Target, Killer protein from Alphaproteobacteria: MLLHSRIRHKGLKRLVAKGDQRGLNSGWVPRIKRILNALDVAVSPMELDMPGWRLHELKGERAGTFSVRVTGNWRVTFRWDDEGPYDVHLEDYHGS

Starting binder, a nanobody: EVQLVESGGGLVQAGESLRLSCAASGSISSVRNVGWYRQPPGKQREGVAAILISGLIEYAESVKGRFAISKANAKNTVYLQMNSLRPEDTAVYYCKVLDRYAEYWGQGTQVTVSS

The predicted pose of the binder on its target:
């Protein structure tokens, strides 16, 4: 279960807690909802290896953070512990 | 431990259809996701279609509207219906099952689409 308290991004937190998509690009919301629903039920990061999502673990200082693609350079990023996904964020990818 | 065997591949003409089957040696009703992947000649393996245990289905953009994945739990089988095939669909197709942290892969079946 993905609790809103484990979400960093305010727009994503609002969407999970209240179903309120204000603060998110309306064109991205369907994709974001699919990603969040997958995170809600997943028991490992590997479950997010879906066609087109480009699941991967970040490198270097961000090791332990996973990334899936929303659109363009935008990513949902998250970490994983014994309770599931945490530090769930929406961020613009700026390269390596 | 789950063993997977793909079948249904072959040589077809562009525009034709094929149905791939992936027979599992054990129950797939509780697996976390099932999917089809393909490796075109000289290219990296890429995802084609997947079903999460929640029922969420995703397709690669290049196959949307032409391919359909399904899972028959009673038969421990995953299917890929491939319609309107194109030469670009030529690849070895692999079935994958994710059981918690363990990935199981089939040996693959060749699909060749000639123009």
């Amino acid at each position: 279960m993905l609790l809103h308290s484990r979400i960093r991004h305010k727009g994503l937190k609002r969407l999970v807690a209240k179903g309120d998509q204000r603060g998110l690009n309306s064109g991205w919301v369907p994709r974001i909802k699919r990603i969040l629903n997958a995170l809600d039920v997943a028991v490992s990061p590997m479950e997010l290896d879906m066609p087109g999502w480009r699941l991967h673990e970040l490198k270097g200082e961000r090791a332990g953070t996973f990334s899936v693609r929303v659109t363009g350079n935008w990513r949902v990023t998250f970490r994983w512990d014994d309770e599931g996904p945490y530090d769930v964020h929406l961020e613009d990818y700026h390269g390596s | 431990e789950v063993q997977l065997v793909e079948s249904g591949g072959g040589l077809v003409q562009a525009g034709e259809s094929l149905r791939l089957s992936c027979a599992a040696s054990g129950s797939i009703s509780s697996v976390r996701n099932v999917g089809w992947y393909r490796q075109p000649p000289g290219k990296q393996r890429e995802g084609v279609a997947a079903i999460l245990i929640s029922g969420l289905i995703e397709y690669a953009e290049s196959v949307k509207g032409r391919f359909a994945i399904s899972k028959a739990n009673a038969k421990n089988t995953v299917y890929l219906q491939m319609n309107s095939l194109r030469p670009e669909d030529t690849a070895v197709y692999y079935c994958k099952v994710l059981d918690r942290y363990a990935e199981y892969w089939g040996q693959g079946t060749q699909v060749t689409v000639s123009s």

The target's site combines helical residues (Arg31, Arg34, Ala38, Val41, Met46, Glu47) with loop residues (Ala42, Val43, Ser44, Asp49, Met50, Pro51, Trp53). Numbering is sequential along each chain, not by an antibody scheme. All structures and binding effects here are computed rather than observed. Each mutant is built on and compared with the running best, initially the starting binder.

Problem: Binder Ala50 rests against target Met50 and Pro51, and Leu56 against target Arg34 and Trp53. Asn33 grazes target Met46, Glu47, Asp49 and Met50, and Ser54 grazes target Val41. What does Asn33Asp/Ala50Asp/Ser54Gly/Leu56Phe do?

Solution: The predicted effect is strongly negative, and no reliable binding pose emerges. New negative charges near the target's acidic and nonpolar residues may be responsible, but no mutation is isolated.

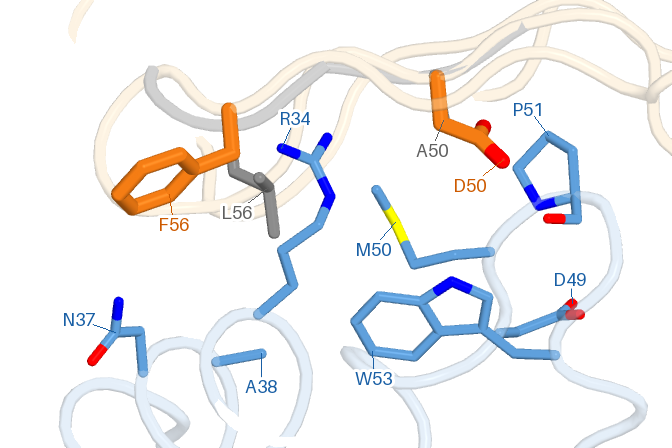
Leu56Phe and Ala50Asp, overlaid on the earlier pose near target Arg34, Met50 and Trp53, with old side chains gray, new ones orange and target residues blue. Each close-up shows one of several predicted models, with close polar atoms joined by dashes; only those that persist from model to model count as bonds in the text.

Problem: In CDR2, binder Ile57 hydrogen-bonds through its backbone to target Arg34. How does Ile57Leu fare?

Solution: It is computed to be highly unfavorable. The backbone bond survives, binder Ser54 settles against target Val41, and binder Glu58 gains a hydrogen bond to target Trp53, while binder Tyr37 loses one to target Asp49. These shifts do not clearly explain the drop; isoleucine's branching may help shape the strand.

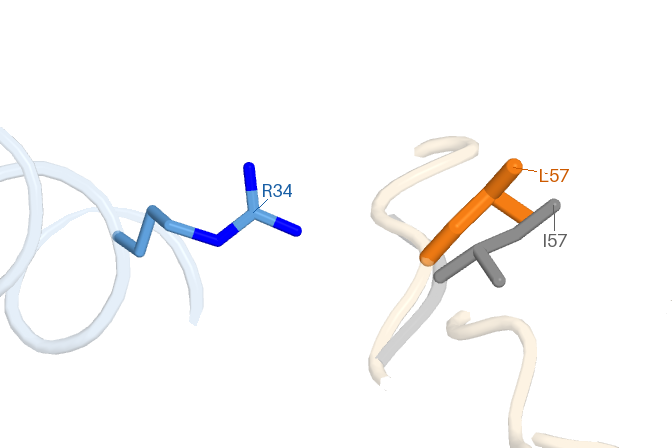
Ile57Leu beside target Arg34.

Problem: In CDR3, binder Arg100's backbone bonds to target Ser44, which Tyr101 also contacts. Glu103 lies against target Met46, near the like-charged Asp49, and Ser30 in CDR1 has no stable contact. What follows from Ser30Gly/Arg100Leu/Tyr101Asp/Glu103Gln?

Solution: The predicted effect is negative. Gln103 keeps its packing without the repulsion, but Leu100 and Asp101 only brush target Ser44, and binder Tyr37 loses a bond to target Asp49. The looser hold on that loop may outweigh the charge relief.

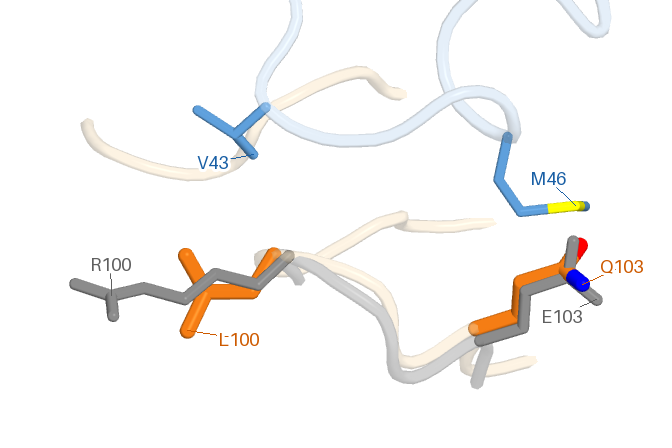
Glu103Gln and Arg100Leu near target Val43 and Met46.

Problem: Binder Leu52 contacts target Ala38, Glu47 and Met50, and Leu98 contacts target Met46 and Glu47. Ala50 meets target Met50 and Pro51, while Asn33 only skims the site. What about Asn33Leu/Ala50Gly/Leu52Glu/Leu98His?

Solution: This mutant is computed to be very unfavorable, with no dependable pose. Lost nonpolar packing and an acid beside target Glu47 are plausible causes, though the blame cannot be divided.

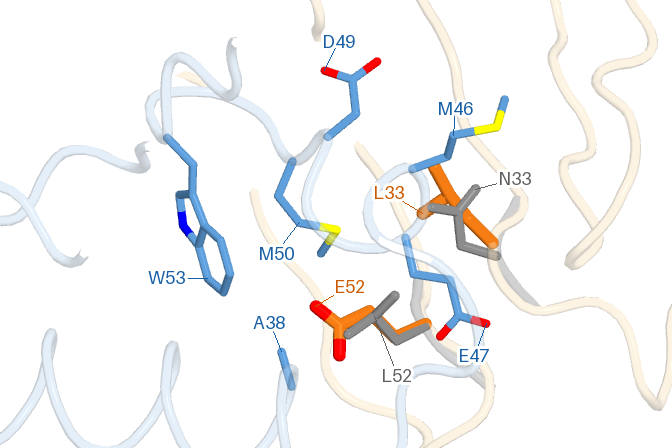
Leu52Glu and Asn33Leu, overlaid on the earlier pose near target Ala38, Glu47 and Met50.

Problem: Binder Tyr59 in CDR2 just reaches target Pro51. What does the larger ring of Tyr59Trp bring?

Solution: Its predicted effect is negative. Tryptophan makes the same glancing contact, and binder Tyr37 loses a bond to target Asp49. The added bulk apparently finds nothing to fill.

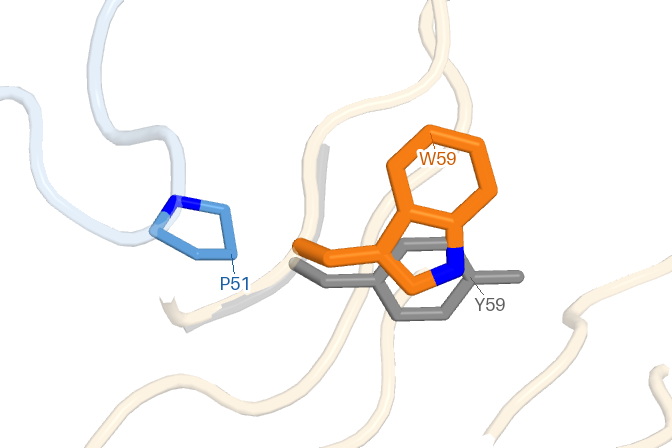
Tyr59Trp beside target Pro51.

Problem: Binder Leu98 and Glu103 both lie against target Met46, with Leu98 also on Glu47. Tyr101 meets target Ser44, and Ser54 skims target Val41. How does Ser54Lys/Leu98Glu/Tyr101Phe/Glu103Pro compare?

Solution: It is computed to be strongly unfavorable and cannot be placed reliably. Glu98 could repel target Glu47 and proline could distort CDR3, but neither is tested separately.

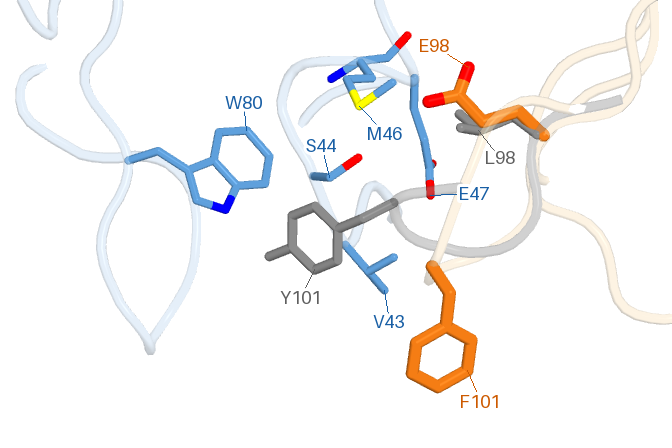
Tyr101Phe and Leu98Glu, overlaid on the earlier pose near target Ser44, Met46 and Glu47.

Problem: Binder Asn33 in CDR1 lightly touches target Met46, Glu47, Asp49 and Met50. What does Asn33Leu do alone?

Solution: It is computed to be favorable and becomes the running best. Leu33 packs against target Glu47, probably along the nonpolar stem of that side chain. Binder Tyr37 loses its bond to the target Asp49 side chain here too, so that loss alone is unlikely to explain the earlier setbacks.

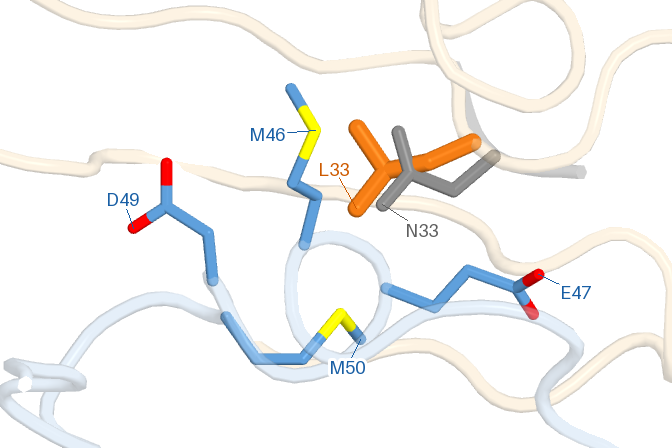
Asn33Leu among target Met46, Glu47, Asp49 and Met50.

Problem: Binder Ser29 in CDR1 has no lasting target contact. Does Ser29Val matter?

Solution: The predicted effect is neutral, so the running best stands. Valine also stays clear of the target, leaving its nonpolar surface nothing to cover.

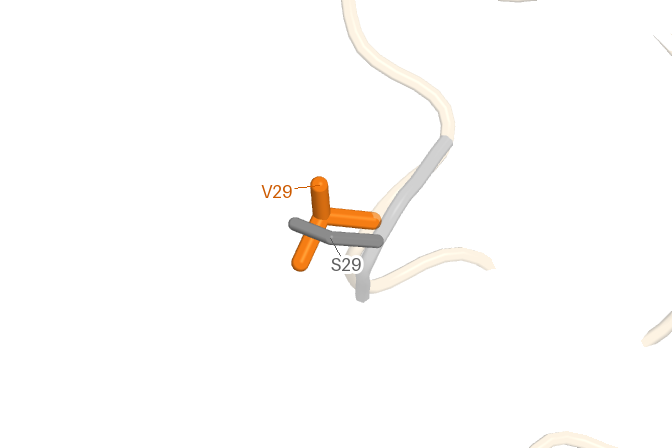
Ser29Val, with no target residue close enough to draw.

Problem: Binder Leu98 in CDR3 sits against target Met46 and Glu47. What happens with Leu98Trp?

Solution: The mutation is computed to be unfavorable. Trp98 keeps those contacts, reaches target Ser44 and hydrogen-bonds to target Glu47. The added contacts do not explain the decline; the large ring may fit with strain.

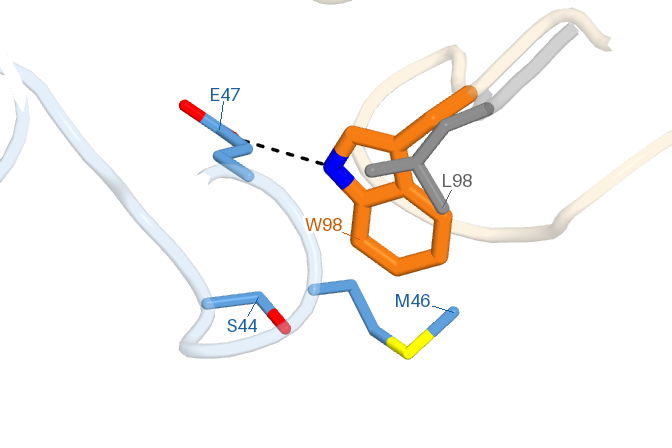
Leu98Trp against target Ser44, Met46 and Glu47.

Problem: With that same binder leucine on target Met46 and Glu47, what does Leu98Pro do?

Solution: Here the predicted effect is strongly negative. Pro98 hardly reaches target Met46. Binder Tyr37 loses its bond to the target Asp49 backbone, Leu56 trades target Trp53 for Ala38, and Glu58 leaves target Pro51. Proline probably removes packing and bends CDR3, shifting the whole interface.

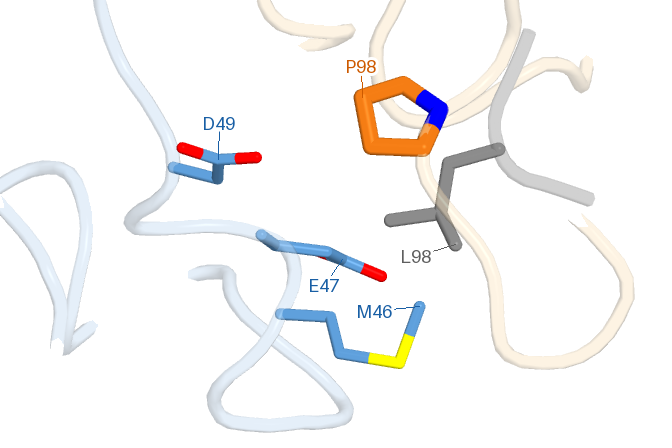
Leu98Pro near target Met46, Glu47 and Asp49.

Problem: Binder Tyr101 leans on target Ser44. How does Tyr101Arg fare?

Solution: It is computed to be about neutral and is not kept. Arg101 preserves the contact and adds a hydrogen bond to the target Val43 backbone, which may gain little over bonding to water.

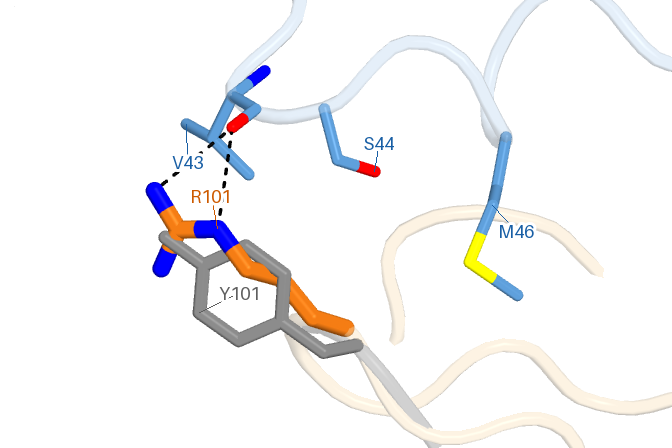
Tyr101Arg near target Val43, Ser44 and Met46.

Problem: Binder Glu58 forms a salt bridge with target Arg34 and lies against target Met50, Pro51 and Trp53. Tyr59 grazes target Pro51, Leu98 covers target Met46 and Glu47, and Tyr101 meets target Ser44. What comes of Glu58Lys/Tyr59His/Leu98Ile/Tyr101Arg?

Solution: The combination is computed to be highly unfavorable, without a trustworthy pose. Reversing the charge opposite target Arg34 is a likely cause, though it is not isolated.

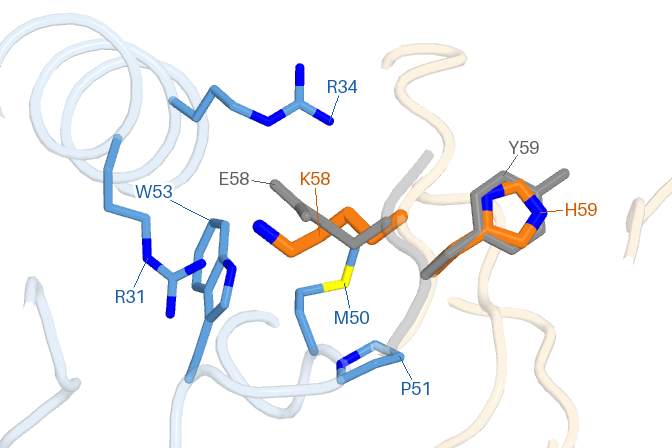
Glu58Lys and Tyr59His, overlaid on the earlier pose near target Arg31, Arg34 and Pro51.

Problem: Binder Ser30 in CDR1 makes no stable target contact. What does Ser30Asp change?

Solution: The predicted effect is negligible, and the running best stays. Asp30 finds no partner, presumably remaining in solvent, and binder Glu58 slips off target Pro51 at no evident cost.

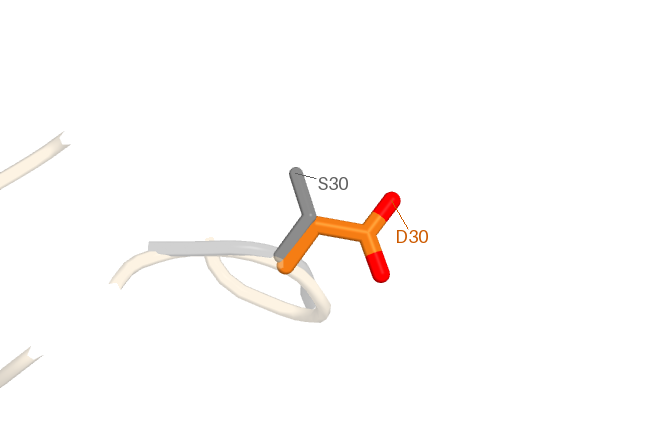
Ser30Asp, with no target residue within drawing range.

Problem: Binder Arg32 forms a salt bridge with target Glu47, bonds to the target Val41 backbone and contacts target Val43. Ile57 and Glu58 hold target Arg34, and Leu98 covers target Met46 and Glu47. What does Arg32Tyr/Ile57Trp/Glu58Tyr/Leu98Trp do?

Solution: Its predicted effect is strongly negative, and the pose becomes uncertain. Aromatic rings cannot replace the salt bridges and may crowd the site, while Leu98Trp is already unfavorable alone.

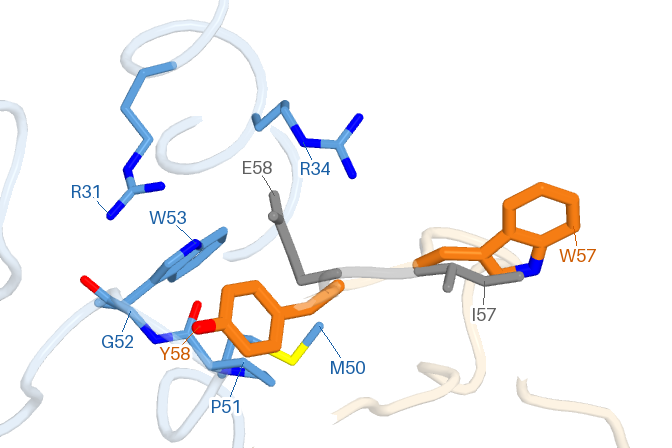
Glu58Tyr and Ile57Trp, overlaid on the earlier pose near target Arg34, Pro51 and Trp53.

Problem: Binder Ile28 and Val34 in CDR1 and Ile53 in CDR2 have no lasting target contact, while Tyr101 meets target Ser44. How does Ile28Leu/Val34Met/Ile53Lys/Tyr101Arg fare?

Solution: This mutant is computed to be favorable and becomes the running best. Arg101 again contacts target Ser44 and bonds to the target Val43 backbone, the other new residues stay off the target, and binder Leu52 leaves target Glu47. The contacts do not explain the gain. Since Tyr101Arg alone is neutral, the other mutations probably contribute, perhaps by shaping the loops.

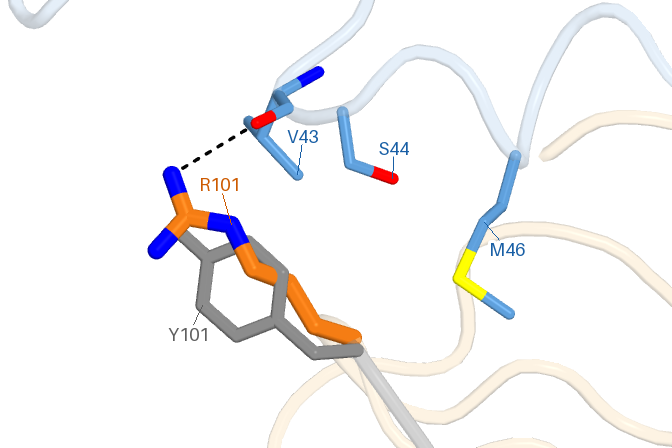
Tyr101Arg beside target Val43, Ser44 and Met46.

Problem: Binder Arg32 pairs with target Glu47, and Glu58 with target Arg34. Leu52 rests on target Met50, and Leu98 on target Met46 and Glu47. What follows from Arg32Tyr/Leu52Val/Glu58Leu/Leu98Pro?

Solution: It is computed to be very unfavorable, yielding no credible pose. Removing these charge pairs probably compounds the damage Leu98Pro does alone.

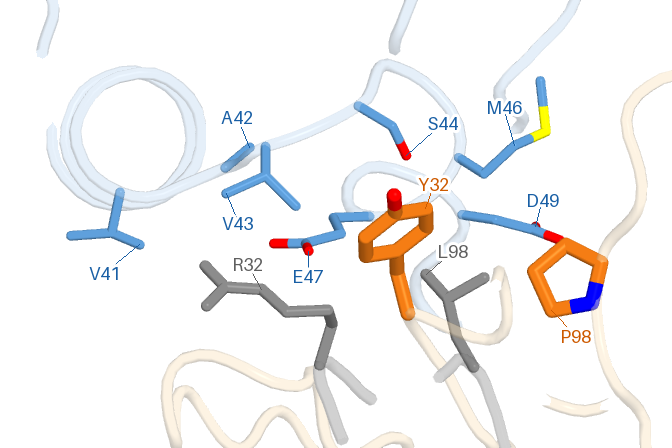
Arg32Tyr and Leu98Pro, overlaid on the earlier pose near target Val41, Met46 and Glu47.

The overall best carries Ile28Leu/Asn33Leu/Val34Met/Ile53Lys/Tyr101Arg. It is predicted to be far better than the start, with a confidently modelled interface.

Its sequence: EVQLVESGGGLVQAGESLRLSCAASGSLSSVRLMGWYRQPPGKQREGVAAILKSGLIEYAESVKGRFAISKANAKNTVYLQMNSLRPEDTAVYYCKVLDRRAEYWGQGTQVTVSS

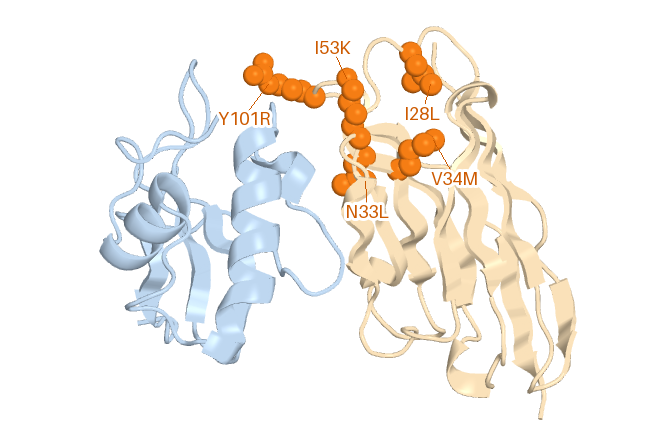
The final complex, with the target pale blue, the binder pale orange and the changed side chains as orange spheres.

The predictions favor a binder that matches this target's charges and covers the nonpolar surface between them. Binder Arg32 pairs with target Glu47, Glu58 with target Arg34, and Lys96 with target Asp49, whose backbone bonds to framework Tyr37. These pairings persist in the best design, though none is tested alone.

Single mutations favor leucine at binder positions 33 and 98, against target Glu47 and Met46, along with isoleucine at 57 and tyrosine at 59. Binder Ala50, Leu52 and Leu56 supply nonpolar cover for the target's Met50, Pro51 and Trp53 patch. Position 101 accepts tyrosine or arginine, and the best design combines arginine with Leu28, Met34 and Lys53.

The predictions argue against tryptophan or proline at 98, leucine at 57 and tryptophan at 59. More tentatively, they discourage breaking the salt bridges or placing acids near target Glu47 and Asp49.